# Editing a nanobody against PhnN

The target was ribose 1,5-bisphosphate phosphokinase PhnN from Pantoea vagans.

Target sequence: MARLIWLTGPSGSGKDSLLDALRAAPPPRLLIAHRYITRAADAGGENHVALTETEFDRRAALGLFAVSWEAHGFRYGIGCETEQWLLRGQNVVVNGSRLHLAQAQARFGSQLLPVCLQVTPAVLAARLRQRGREDEAEIARRLARAAQPQPDGCLILNNDGALAETVCQLRQILELHQ

Starting nanobody, numbered sequentially along the chain: EVQLVESGGGLVQPGGSLRLSCAASGFLISHYDMSWVRQAPGKGLEWIGEIAWDGKLHYNPSLKSLVTISRDNSKNTLYLQMNSLRAEDTATYYCTAIRELSPDILEYEYYWGQGTTVTVSS

Backbone model:
């Protein structure tokens, strides 16, 4: 059975780098979805499909999002095309929201595979310091956010080491949960 | 124009209580993660805690028992309640607003207030 990976993870965990690596050299039968967002295309680091609020609302009213939510004043949508990709035997990776996992579980049922990207606090702090954009107060804030409990049933994907190792772990997860 | 204006600072005796306010204009605080940060004289910045856009609270573990953060979205105002104040709580207190552009937190809008000074002294 093809699976939809609902990928979550804190800032600095390497989620964007993982998704970029998967897009650049995709494993067999794996697609990486683009989210629909009411944020400008050049805002944030995400490779997303930018929509105006008007266009987003029109598509939502027509049932064209499998899952949609709001965060920070922006609207987010996972397109219904992901269901077609699953029907065609493709596994799908989605940049997910920890807060909206229950909505995704209701829509995708047994095809949903929650995966939490995890980094130990010491490694996360080191990565944030190396990045050099955050002072110690902001690092403390991000570590406190990262310490929140993981959702029940979330498979842990550790990203303390090399990115290639994390990609390998993800492939093993997909093989074990077919 | 975006502004964050802190108020409520001043001189307070040890053991006293103080409530700081941060009035926001130019944006809705309900869309942002709102935080308090302080800086004691000659020290670095210390994060106190936040109320996230969705209402969840996160505190610096070392300060959790001493402070309470709240907001009033109808007044577009963030609050910090501090109790049992000590001399080491003497600092300039700042509010900040962060709007994360995704859960990945690669880019964000980030605003600081000008600060309000709290002095804890006999």
């Amino acid at each position: 059975m093809a699976r939809l990976i609902w990928l979550t993870g804190p800032s600095g965990s390497g989620k964007d780098s993982l998704l970029d690596a998967l897009r650049a050299a995709p494993p067999p039968r794996l697609l990486i979805a683009h989210r629909y967002i009411t944020r400008a295309a050049d805002a944030g680091g995400e490779n997303h499909v930018a929509l105006t609020e008007t266009e987003f609302d029109r598509r939502a009213a027509l049932g064209l999002f499998a899952v949609s939510w709001e965060a920070h004043g922006f609207r987010y949508g996972i397109g219904c095309e992901t269901e077609q990709w699953l029907l065609r035997g493709q596994n799908v990776v989605v940049n997910g929201s920890r807060l909206h996992l229950a909505q995704a579980q209701a829509r995708f049922g047994s095809q949903l595979l929650p995966v939490c990207l995890q980094v130990t606090p010491a490694v996360l702090a080191a990565r944030l310091r190396q990045r050099g954009r955050e002072d110690e107060a902001e690092i403390a804030r991000r570590l406190a956010r990262a310490a929140q409990p993981q959702p029940d049933g979330c498979l842990i994907l550790n990203n303390d080491g090399a990115l290639a190792e994390t990609v390998c772990q993800l492939r093993q997860i997909l093989e074990l949960h077919q | 124009e975006v502004q964050l204006v802190e108020s409520g600072g001043g001189l307070v005796q040890p053991g006293g209580s103080l409530r700081l306010s941060c009035a926001a204009s130019g944006f809705l605080i309900s869309h942002y993660d709102m935080s308090w940060v302080r800086q004691a004289p000659g020290k670095g910045l210390e994060w106190i805690g936040e109320i996230a856009w969705d209402g969840k609270l996160h505190y610096n573990p070392s300060l959790k028992s001493l402070v309470t953060i709240s907001r009033d979205n109808s007044k577009n105002t963030l609050y910090l309640q501090m109790n049992s104040l000590r001399a080491e709580d003497t600092a300039t207190y700042y509010c900040t607003a962060i709007r994360e552009l995704s859960p990945d937190i690669l880019e964000y809008e980030y605003y600081w207030g000008q600060g309000t000074t709290v002095t804890v002294s006999s």

All structures and binding outcomes here are computational predictions, not laboratory measurements.

## Round 1: asparagine at 31

The first edit put asparagine in place of the binder's His31, a CDR1 residue resting against target His72 and Gly73. Predicted affinity was far lower than for the starting design. No reliable pose emerged, leaving the cause unclear.

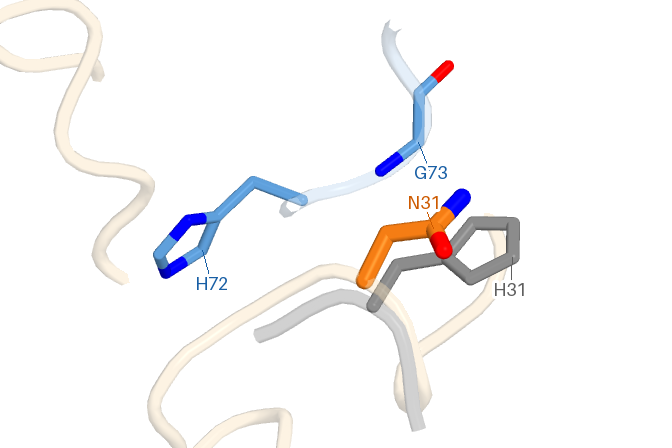
Asparagine in place of His31 near target His72 and Gly73, with the old side chain gray, the new one orange and target residues blue. Dashes in these pictures mark polar contacts in a single prediction; the discussion ignores those that don't recur across predictions.

## Round 2: serine at 100

Serine went in place of Glu100, which formed a salt bridge from CDR3 to target Arg141. The variant scored far below the start. It had no dependable pose, plausibly because a short, neutral serine cannot offset arginine's positive charge.

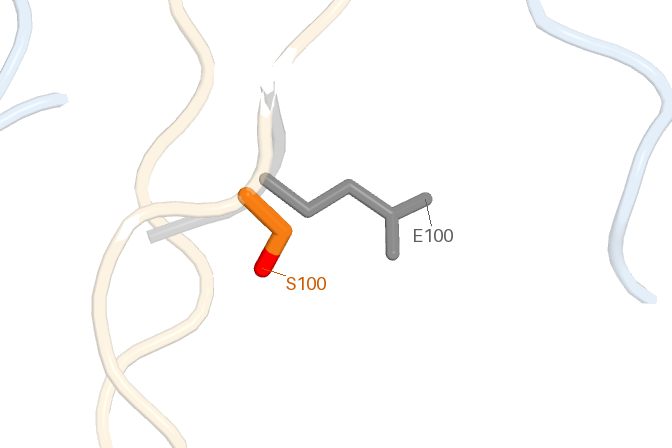
Serine in place of Glu100, with the old binder overlaid on the new pose.

## Round 3: tryptophan at 50, tyrosine at 54 and 107

The binder took tryptophan in place of Glu50 and tyrosine in place of both Asp54 and Glu107. Glu50 had formed salt bridges with target Arg141 and Arg145, Asp54 had grazed target Leu99, and Glu107 had met target Gly44 and Arg133.

The set was computed to be highly unfavorable. The binder's placement became uncertain; removing three acids facing an arginine-rich surface may have been responsible.

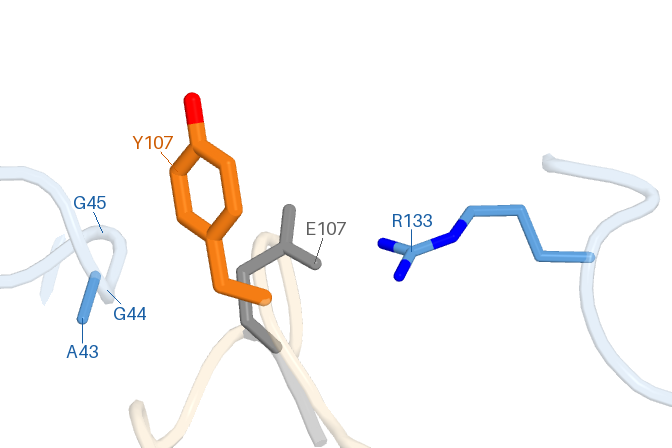
Tyrosine in place of Glu107, near target Gly44 and Arg133.

## Round 4: asparagine at 50

Asparagine in place of Glu50 changed only the CDR2 partner of target Arg141 and Arg145. This came out far behind the start in the prediction. No convincing complex formed, suggesting that those arginines need a negative charge, which an amide lacks.

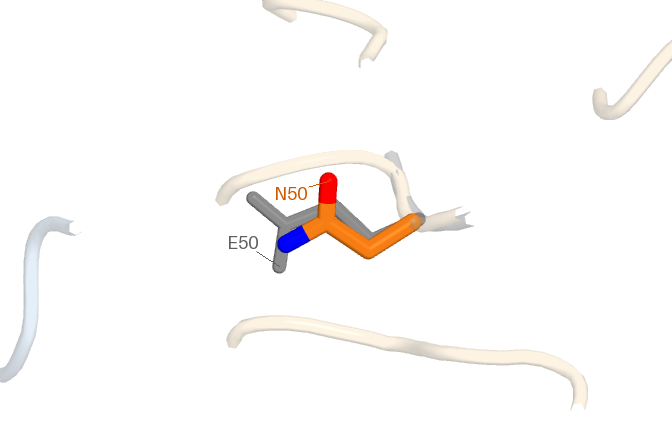
Asparagine in place of Glu50, with the old binder overlaid on the new pose.

## Round 5: serine at 99, histidine at 104, aspartate at 105

CDR3 received serine in place of Arg99, histidine in place of Asp104 and aspartate in place of Ile105. On the target, the arginine had touched His72 and Phe74, the aspartate Lys15 and Asp16, and the isoleucine's backbone Arg131.

Together they were predicted to be very harmful. Without a trustworthy pose, no single edit could be blamed, and the start remained the best design so far.

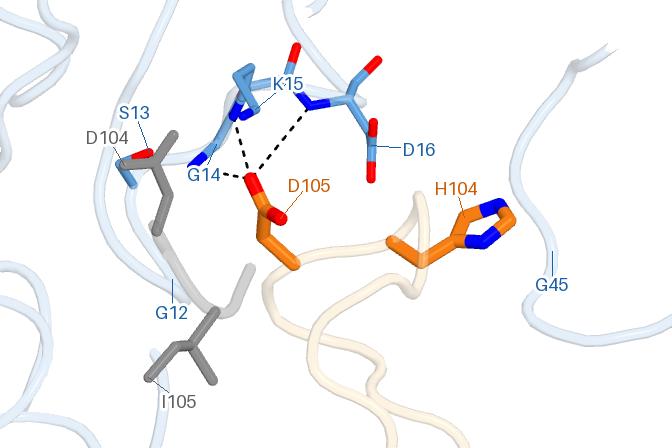
Aspartate in place of Ile105 and histidine in place of Asp104, overlaid near target Lys15 and Asp16.

## Round 6: glycine at 102

Glycine went in place of Ser102, a CDR3 residue that only brushed target Arg39 and Glu46. The variant came out ahead in the prediction and became the best design so far.

Gly102 itself made little contact, but binder Pro103 now met target Asp16 and Glu46, and binder Ile105 reached target Gly12. Binder Glu107 lost its salt bridge to target Arg133. Glycine's backbone freedom probably helped its neighbors settle.

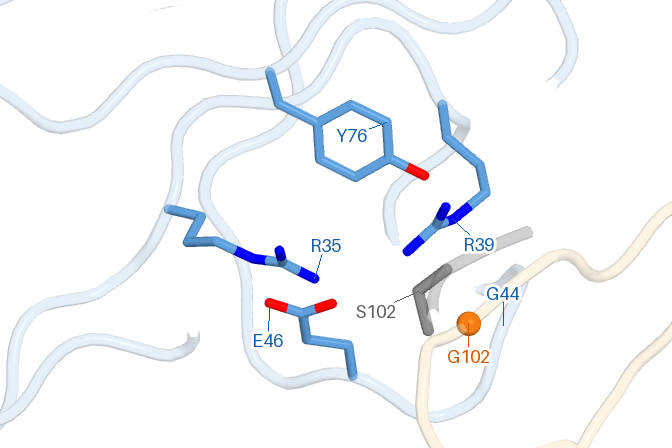
Glycine in place of Ser102, near target Arg39, Gly44 and Glu46.

## Round 7: serine at 33, leucine at 53, tyrosine at 106

Next came serine in place of Asp33, leucine in place of Trp53 and tyrosine in place of Leu106. Asp33 had engaged target His72, Arg141 and Arg145; Trp53 had lain against target Ala71 and His72; Leu106's backbone had bonded to target Arg133.

Predicted affinity was much lower than for the Gly102 design. The pose was unresolved, with Asp33's lost salt bridges one possible cause.

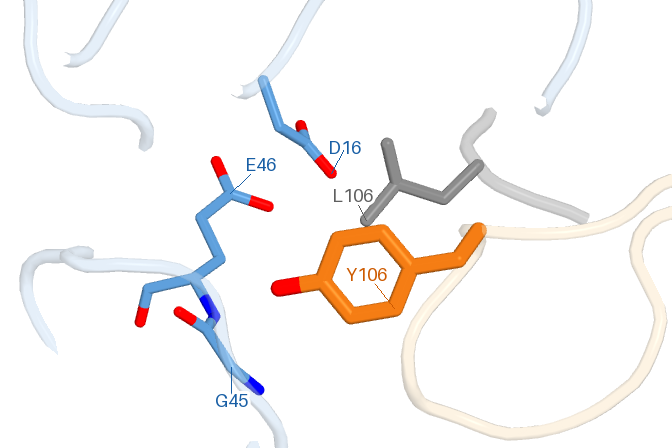
Tyrosine in place of Leu106, overlaid near target Asp16, Gly45 and Glu46.

## Round 8: glutamate at 35, phenylalanine at 56, valine at 110

This variant had glutamate in place of Ser35, phenylalanine in place of Lys56 and valine in place of Tyr110. Ser35 had skimmed target Arg141, and Lys56 target Leu99 and Gln148. Tyr110 had hydrogen-bonded to target Asp135 and touched Glu138.

It scored far below the best design so far, and there was no credible pose to explain why.

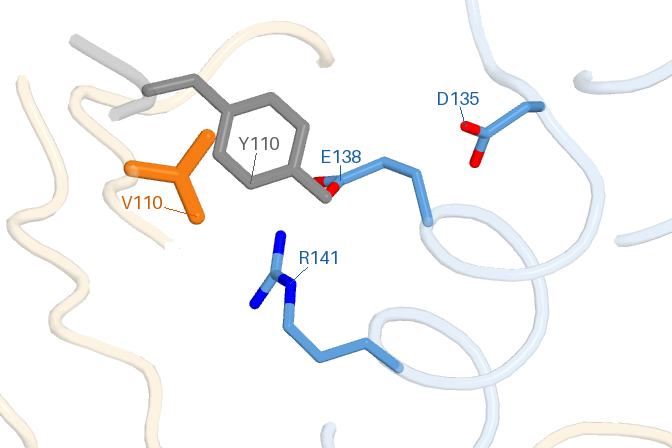
Valine in place of Tyr110, near target Asp135, Glu138 and Arg141.

## Round 9: arginine at 105

Arginine went in place of the binder's Ile105, which contacted target Ser11, Gly12, Arg131 and Arg142. The edit was computed to be probably unfavorable and was not kept.

The arginine formed salt bridges with target Asp16 and Asp20, but binder Leu106 lost its backbone bond to target Arg133, and binder Glu100 sat near the like-charged target Glu138. The rearrangement may have cost more than the bridges supplied.

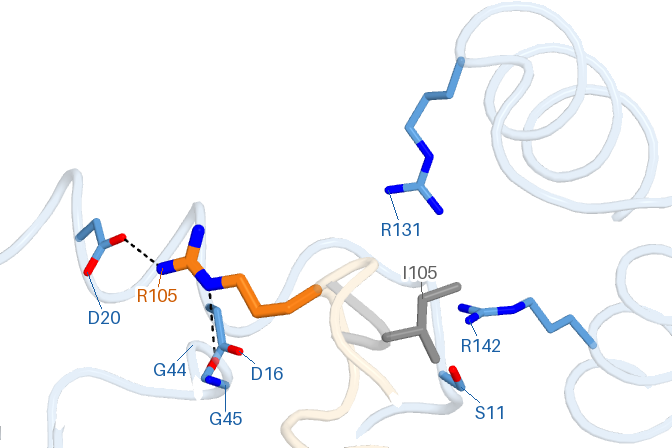
Arginine in place of Ile105, with target Asp16, Asp20 and Arg131.

## Round 10: asparagine at 31, isoleucine at 106, threonine at 110

The edits were asparagine in place of His31, isoleucine in place of Leu106 and threonine in place of Tyr110. Their respective target partners had been His72 and Gly73, Arg133, and Asp135 and Glu138.

The trio came out behind in the prediction. Asn31 added a hydrogen bond to target Gly73, and Ile106 a backbone bond to target Arg131, but Thr110 held no lasting contact. Threonine may have been too short to reach the acidic patch.

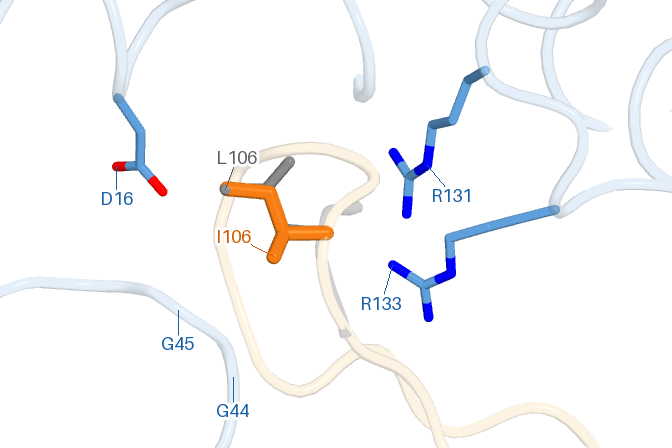
Isoleucine in place of Leu106, near target Arg131 and Arg133.

## Round 11: leucine at 53, valine at 99, arginine at 108

The binder received leucine in place of Trp53, valine in place of Arg99 and arginine in place of Tyr108. Trp53 and Arg99 had both touched target His72, while Tyr108 had hydrogen-bonded to target Arg133 and Glu134.

The combination was predicted to be severely harmful. No clear binding mode remained, perhaps because two separate patches were disturbed at once.

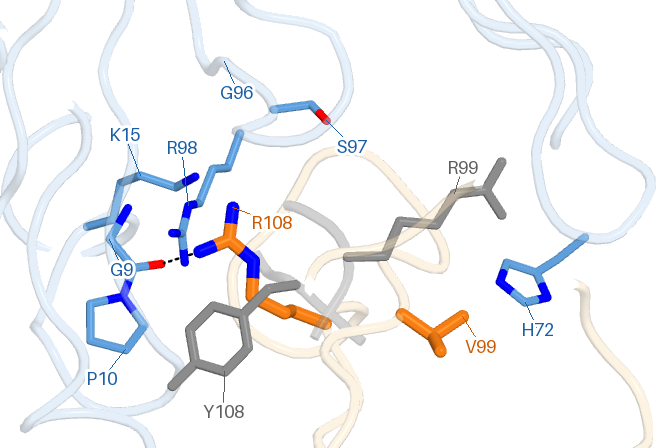
Arginine in place of Tyr108 and valine in place of Arg99, overlaid with target Lys15, His72 and Arg98.

## Round 12: serine at 31 and 107, tryptophan at 108

Serine went in place of both His31 and Glu107, and tryptophan in place of Tyr108. On the target, the histidine had met His72 and Gly73, the glutamate Gly44, and the tyrosine Arg133 and Glu134.

This scored far below the Gly102 design. The modelled complex was too uncertain to supply a reason.

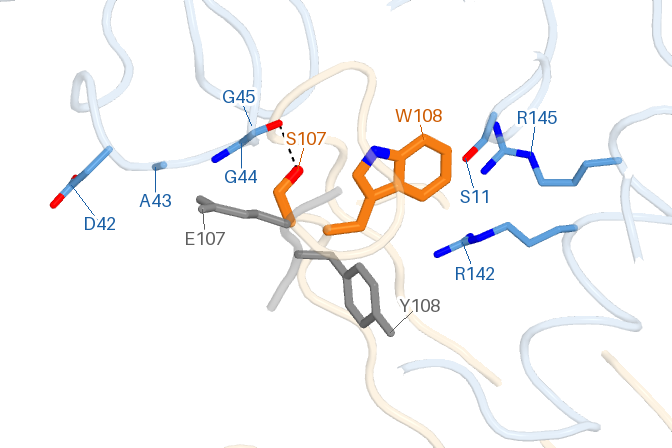
Tryptophan in place of Tyr108 and serine in place of Glu107, with target Gly44, Arg142 and Arg145.

## Round 13: histidine at 107

Histidine went in place of the binder's Glu107, which hydrogen-bonded to the backbone of target Gly44. The edit was predicted to be harmless but offered no gain, so it was not kept.

His107 preserved that bond and also touched target Gly45. A backbone partner apparently did not require a negative charge.

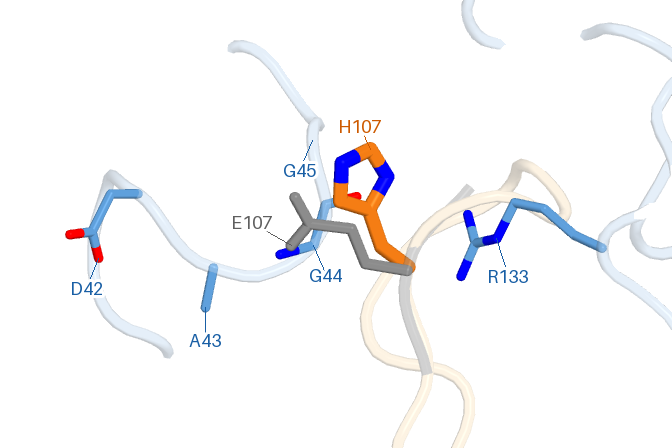
Histidine in place of Glu107, near target Gly44 and Gly45.

## Round 14: leucine at 99, serine at 102, asparagine at 107

CDR3 took leucine in place of Arg99, serine in place of Gly102 and asparagine in place of Glu107. Arg99 had bonded to target His72's backbone and leaned on Phe74. Gly102 had grazed target Arg39 and Gly44, and Glu107 had bonded to the latter.

Predicted affinity was far lower. No pose was dependable, and losing either arginine's reach or glycine's flexibility could have contributed.

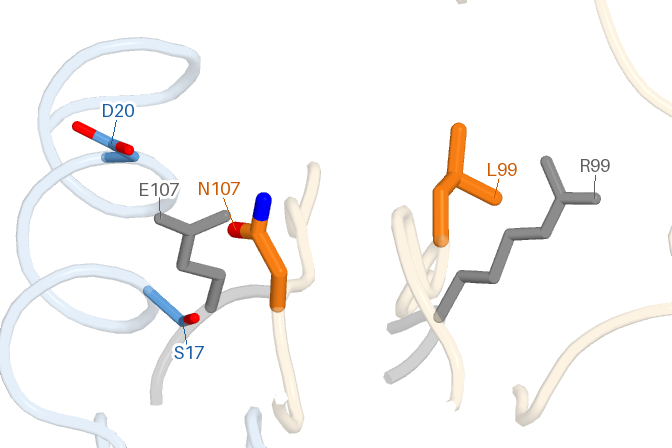
Asparagine in place of Glu107 and leucine in place of Arg99, overlaid with target Ser17 and Asp20.

## Round 15: aspartate at 53, glutamine at 56, histidine at 107

This round put aspartate in place of Trp53, glutamine in place of Lys56 and histidine in place of Glu107. Trp53 had covered target Ala71 and His72, Lys56 had skimmed target Leu99 and Gln148, and Glu107 had bonded to target Gly44.

The set was computed to be favorable, and all three edits were carried forward. Asp53 hydrogen-bonded to target His72's backbone, Gln56 brushed target Leu99, and His107 rested on target Gly44. Since His107 alone had been neutral, the CDR2 edits may have mattered more, perhaps by making that loop more negative beside an arginine-rich site.

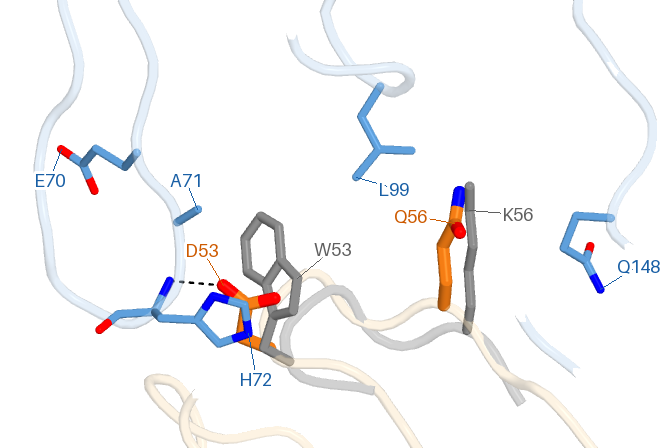
Aspartate in place of Trp53 and glutamine in place of Lys56, near target His72, Leu99 and Gln148.

## Round 16: phenylalanine at 58, serine at 102 and 103

Phenylalanine went in place of His58, and serine in place of both Gly102 and Pro103. His58 had touched target Gln148, Gly102 had lightly met target Arg39 and Gly44, and Pro103 had contacted target Ser11 and Asp16.

The variant scored below the round 15 design. Phe58 reached target Arg145, Ser102 bonded to target Asp16, and Ser103 touched target Ser11. However, binder Leu101 and Tyr110 lost hydrogen bonds to target Arg39 and Asp135, respectively. Giving up Gly102 was a likely cost, given round 6.

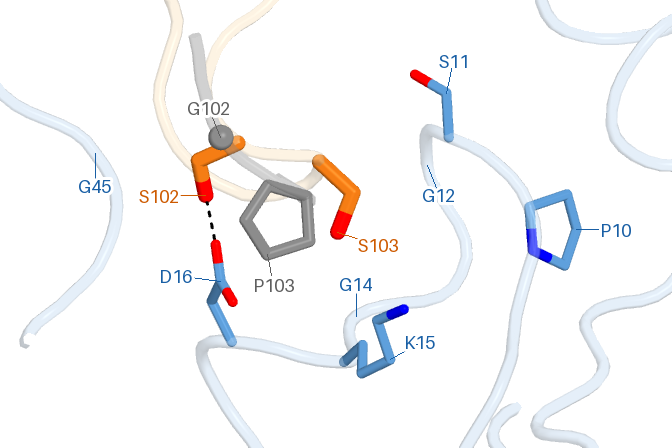
Serine in place of Pro103 and Gly102, near target Ser11, Asp16 and Gly45.

## Round 17: asparagine at 31

Asparagine in place of His31 was tried on the round 15 design, where the histidine still lay against target His72 and Gly73. It came out far behind in the prediction.

The binder adopted a different pose, with Asn31 against target Ala43 and Gly44. Histidine may have helped hold this particular design in position.

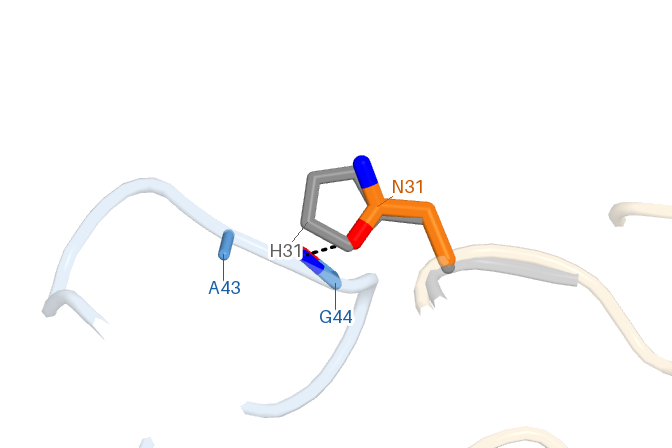
Asparagine in place of His31, overlaid near target Ala43 and Gly44.

## Round 18: serine at 103, glycine at 105, lysine at 110

CDR3 received serine in place of Pro103, glycine in place of Ile105 and lysine in place of Tyr110. On the target, the proline had contacted Ser11 and Asp16; the isoleucine Ser11, Arg131, Arg133 and Arg142; and the tyrosine Asp135.

The edits were predicted to be helpful, making this the best design so far. Ser103 hydrogen-bonded to target Asp16 and Asn95, and Gly105's backbone to target Arg142. Lys110 formed a salt bridge with target Glu138, which no longer crowded binder Glu100. Better polar and charge matching probably helped, though no edit was isolated.

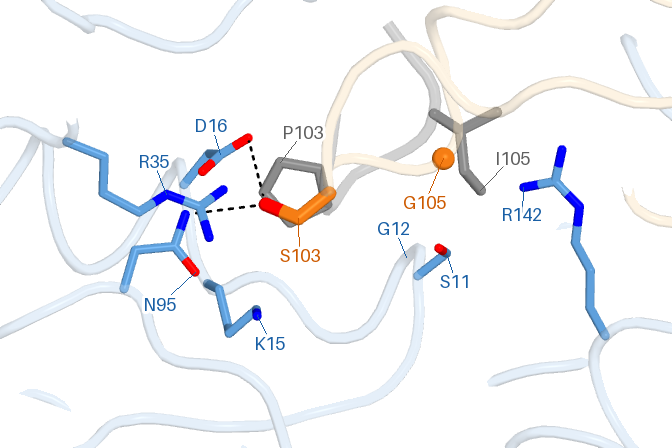
Serine in place of Pro103 and glycine in place of Ile105, near target Asp16, Asn95 and Arg142.

## Round 19: asparagine at 31, phenylalanine at 58, leucine at 108

The binder took asparagine in place of His31, phenylalanine in place of His58 and leucine in place of Tyr108. His31 had touched target His72 and Gly73, His58 had hydrogen-bonded to target Gln148, and Tyr108 had grazed target Glu134 and Arg142.

Predicted affinity was essentially unchanged, and the edits were not kept. Asn31 retained the histidine's contacts, Phe58 traded the hydrogen bond for packing against target Arg145, and Leu108 stayed peripheral. Binder Glu100 gained a salt bridge to target Arg142, but the contacts did not establish why Asn31 was tolerated here.

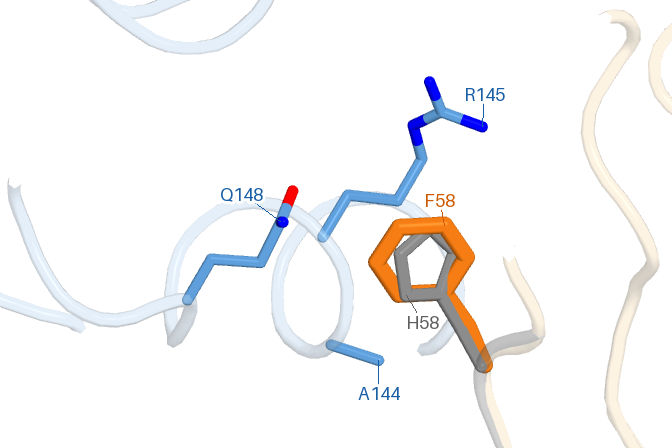
Phenylalanine in place of His58, near target Arg145 and Gln148.

## What the predictions favor against PhnN

The best design overall came from round 18 and scored far above the start. It carried Asp53, Gln56, Gly102, Ser103, Gly105, His107 and Lys110.

Final sequence: EVQLVESGGGLVQPGGSLRLSCAASGFLISHYDMSWVRQAPGKGLEWIGEIADDGQLHYNPSLKSLVTISRDNSKNTLYLQMNSLRAEDTATYYCTAIRELGSDGLHYEKYWGQGTTVTVSS

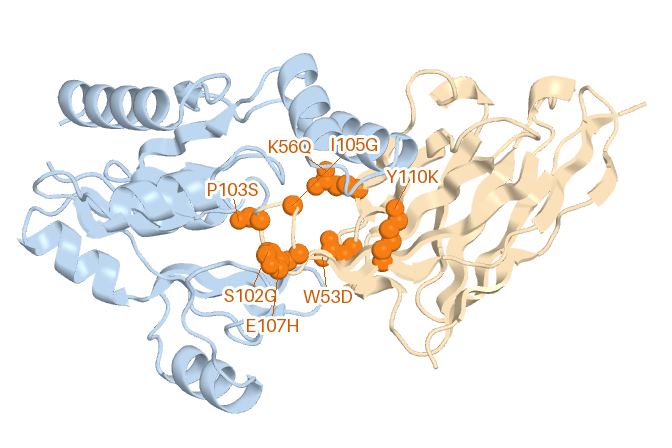
The final complex, with the target pale blue, the binder pale orange and side chains that differ from the start as orange spheres.

Above all, the predictions favor acidic side chains facing target Arg141 and Arg145, supplied by binder Asp33, Glu50 and Glu100. Single edits supported both glutamates, while Asp33 was changed only alongside other residues. The binder's hydrophobic Val37, Leu45, Trp47 and Ile98 packed against the same region but were never varied.

In CDR3, they favor flexible glycine at 102 and, as a group, a small hydrogen-bonding residue at 103, glycine at 105 and a positive charge at 110 opposite target Glu138. Position 107 accepted glutamate or histidine. Around target His72, the preferred binder set was His31, Asp53 and Arg99. Histidine was the safer choice at 31, and every combination that replaced Arg99 fell far behind.

The predictions argue against neutralizing the central acids, restoring serine at 102, or adding a contact at the expense of CDR3's existing backbone hydrogen bonds. Even new salt bridges did not ensure higher predicted affinity when the rest of the loop lost contacts.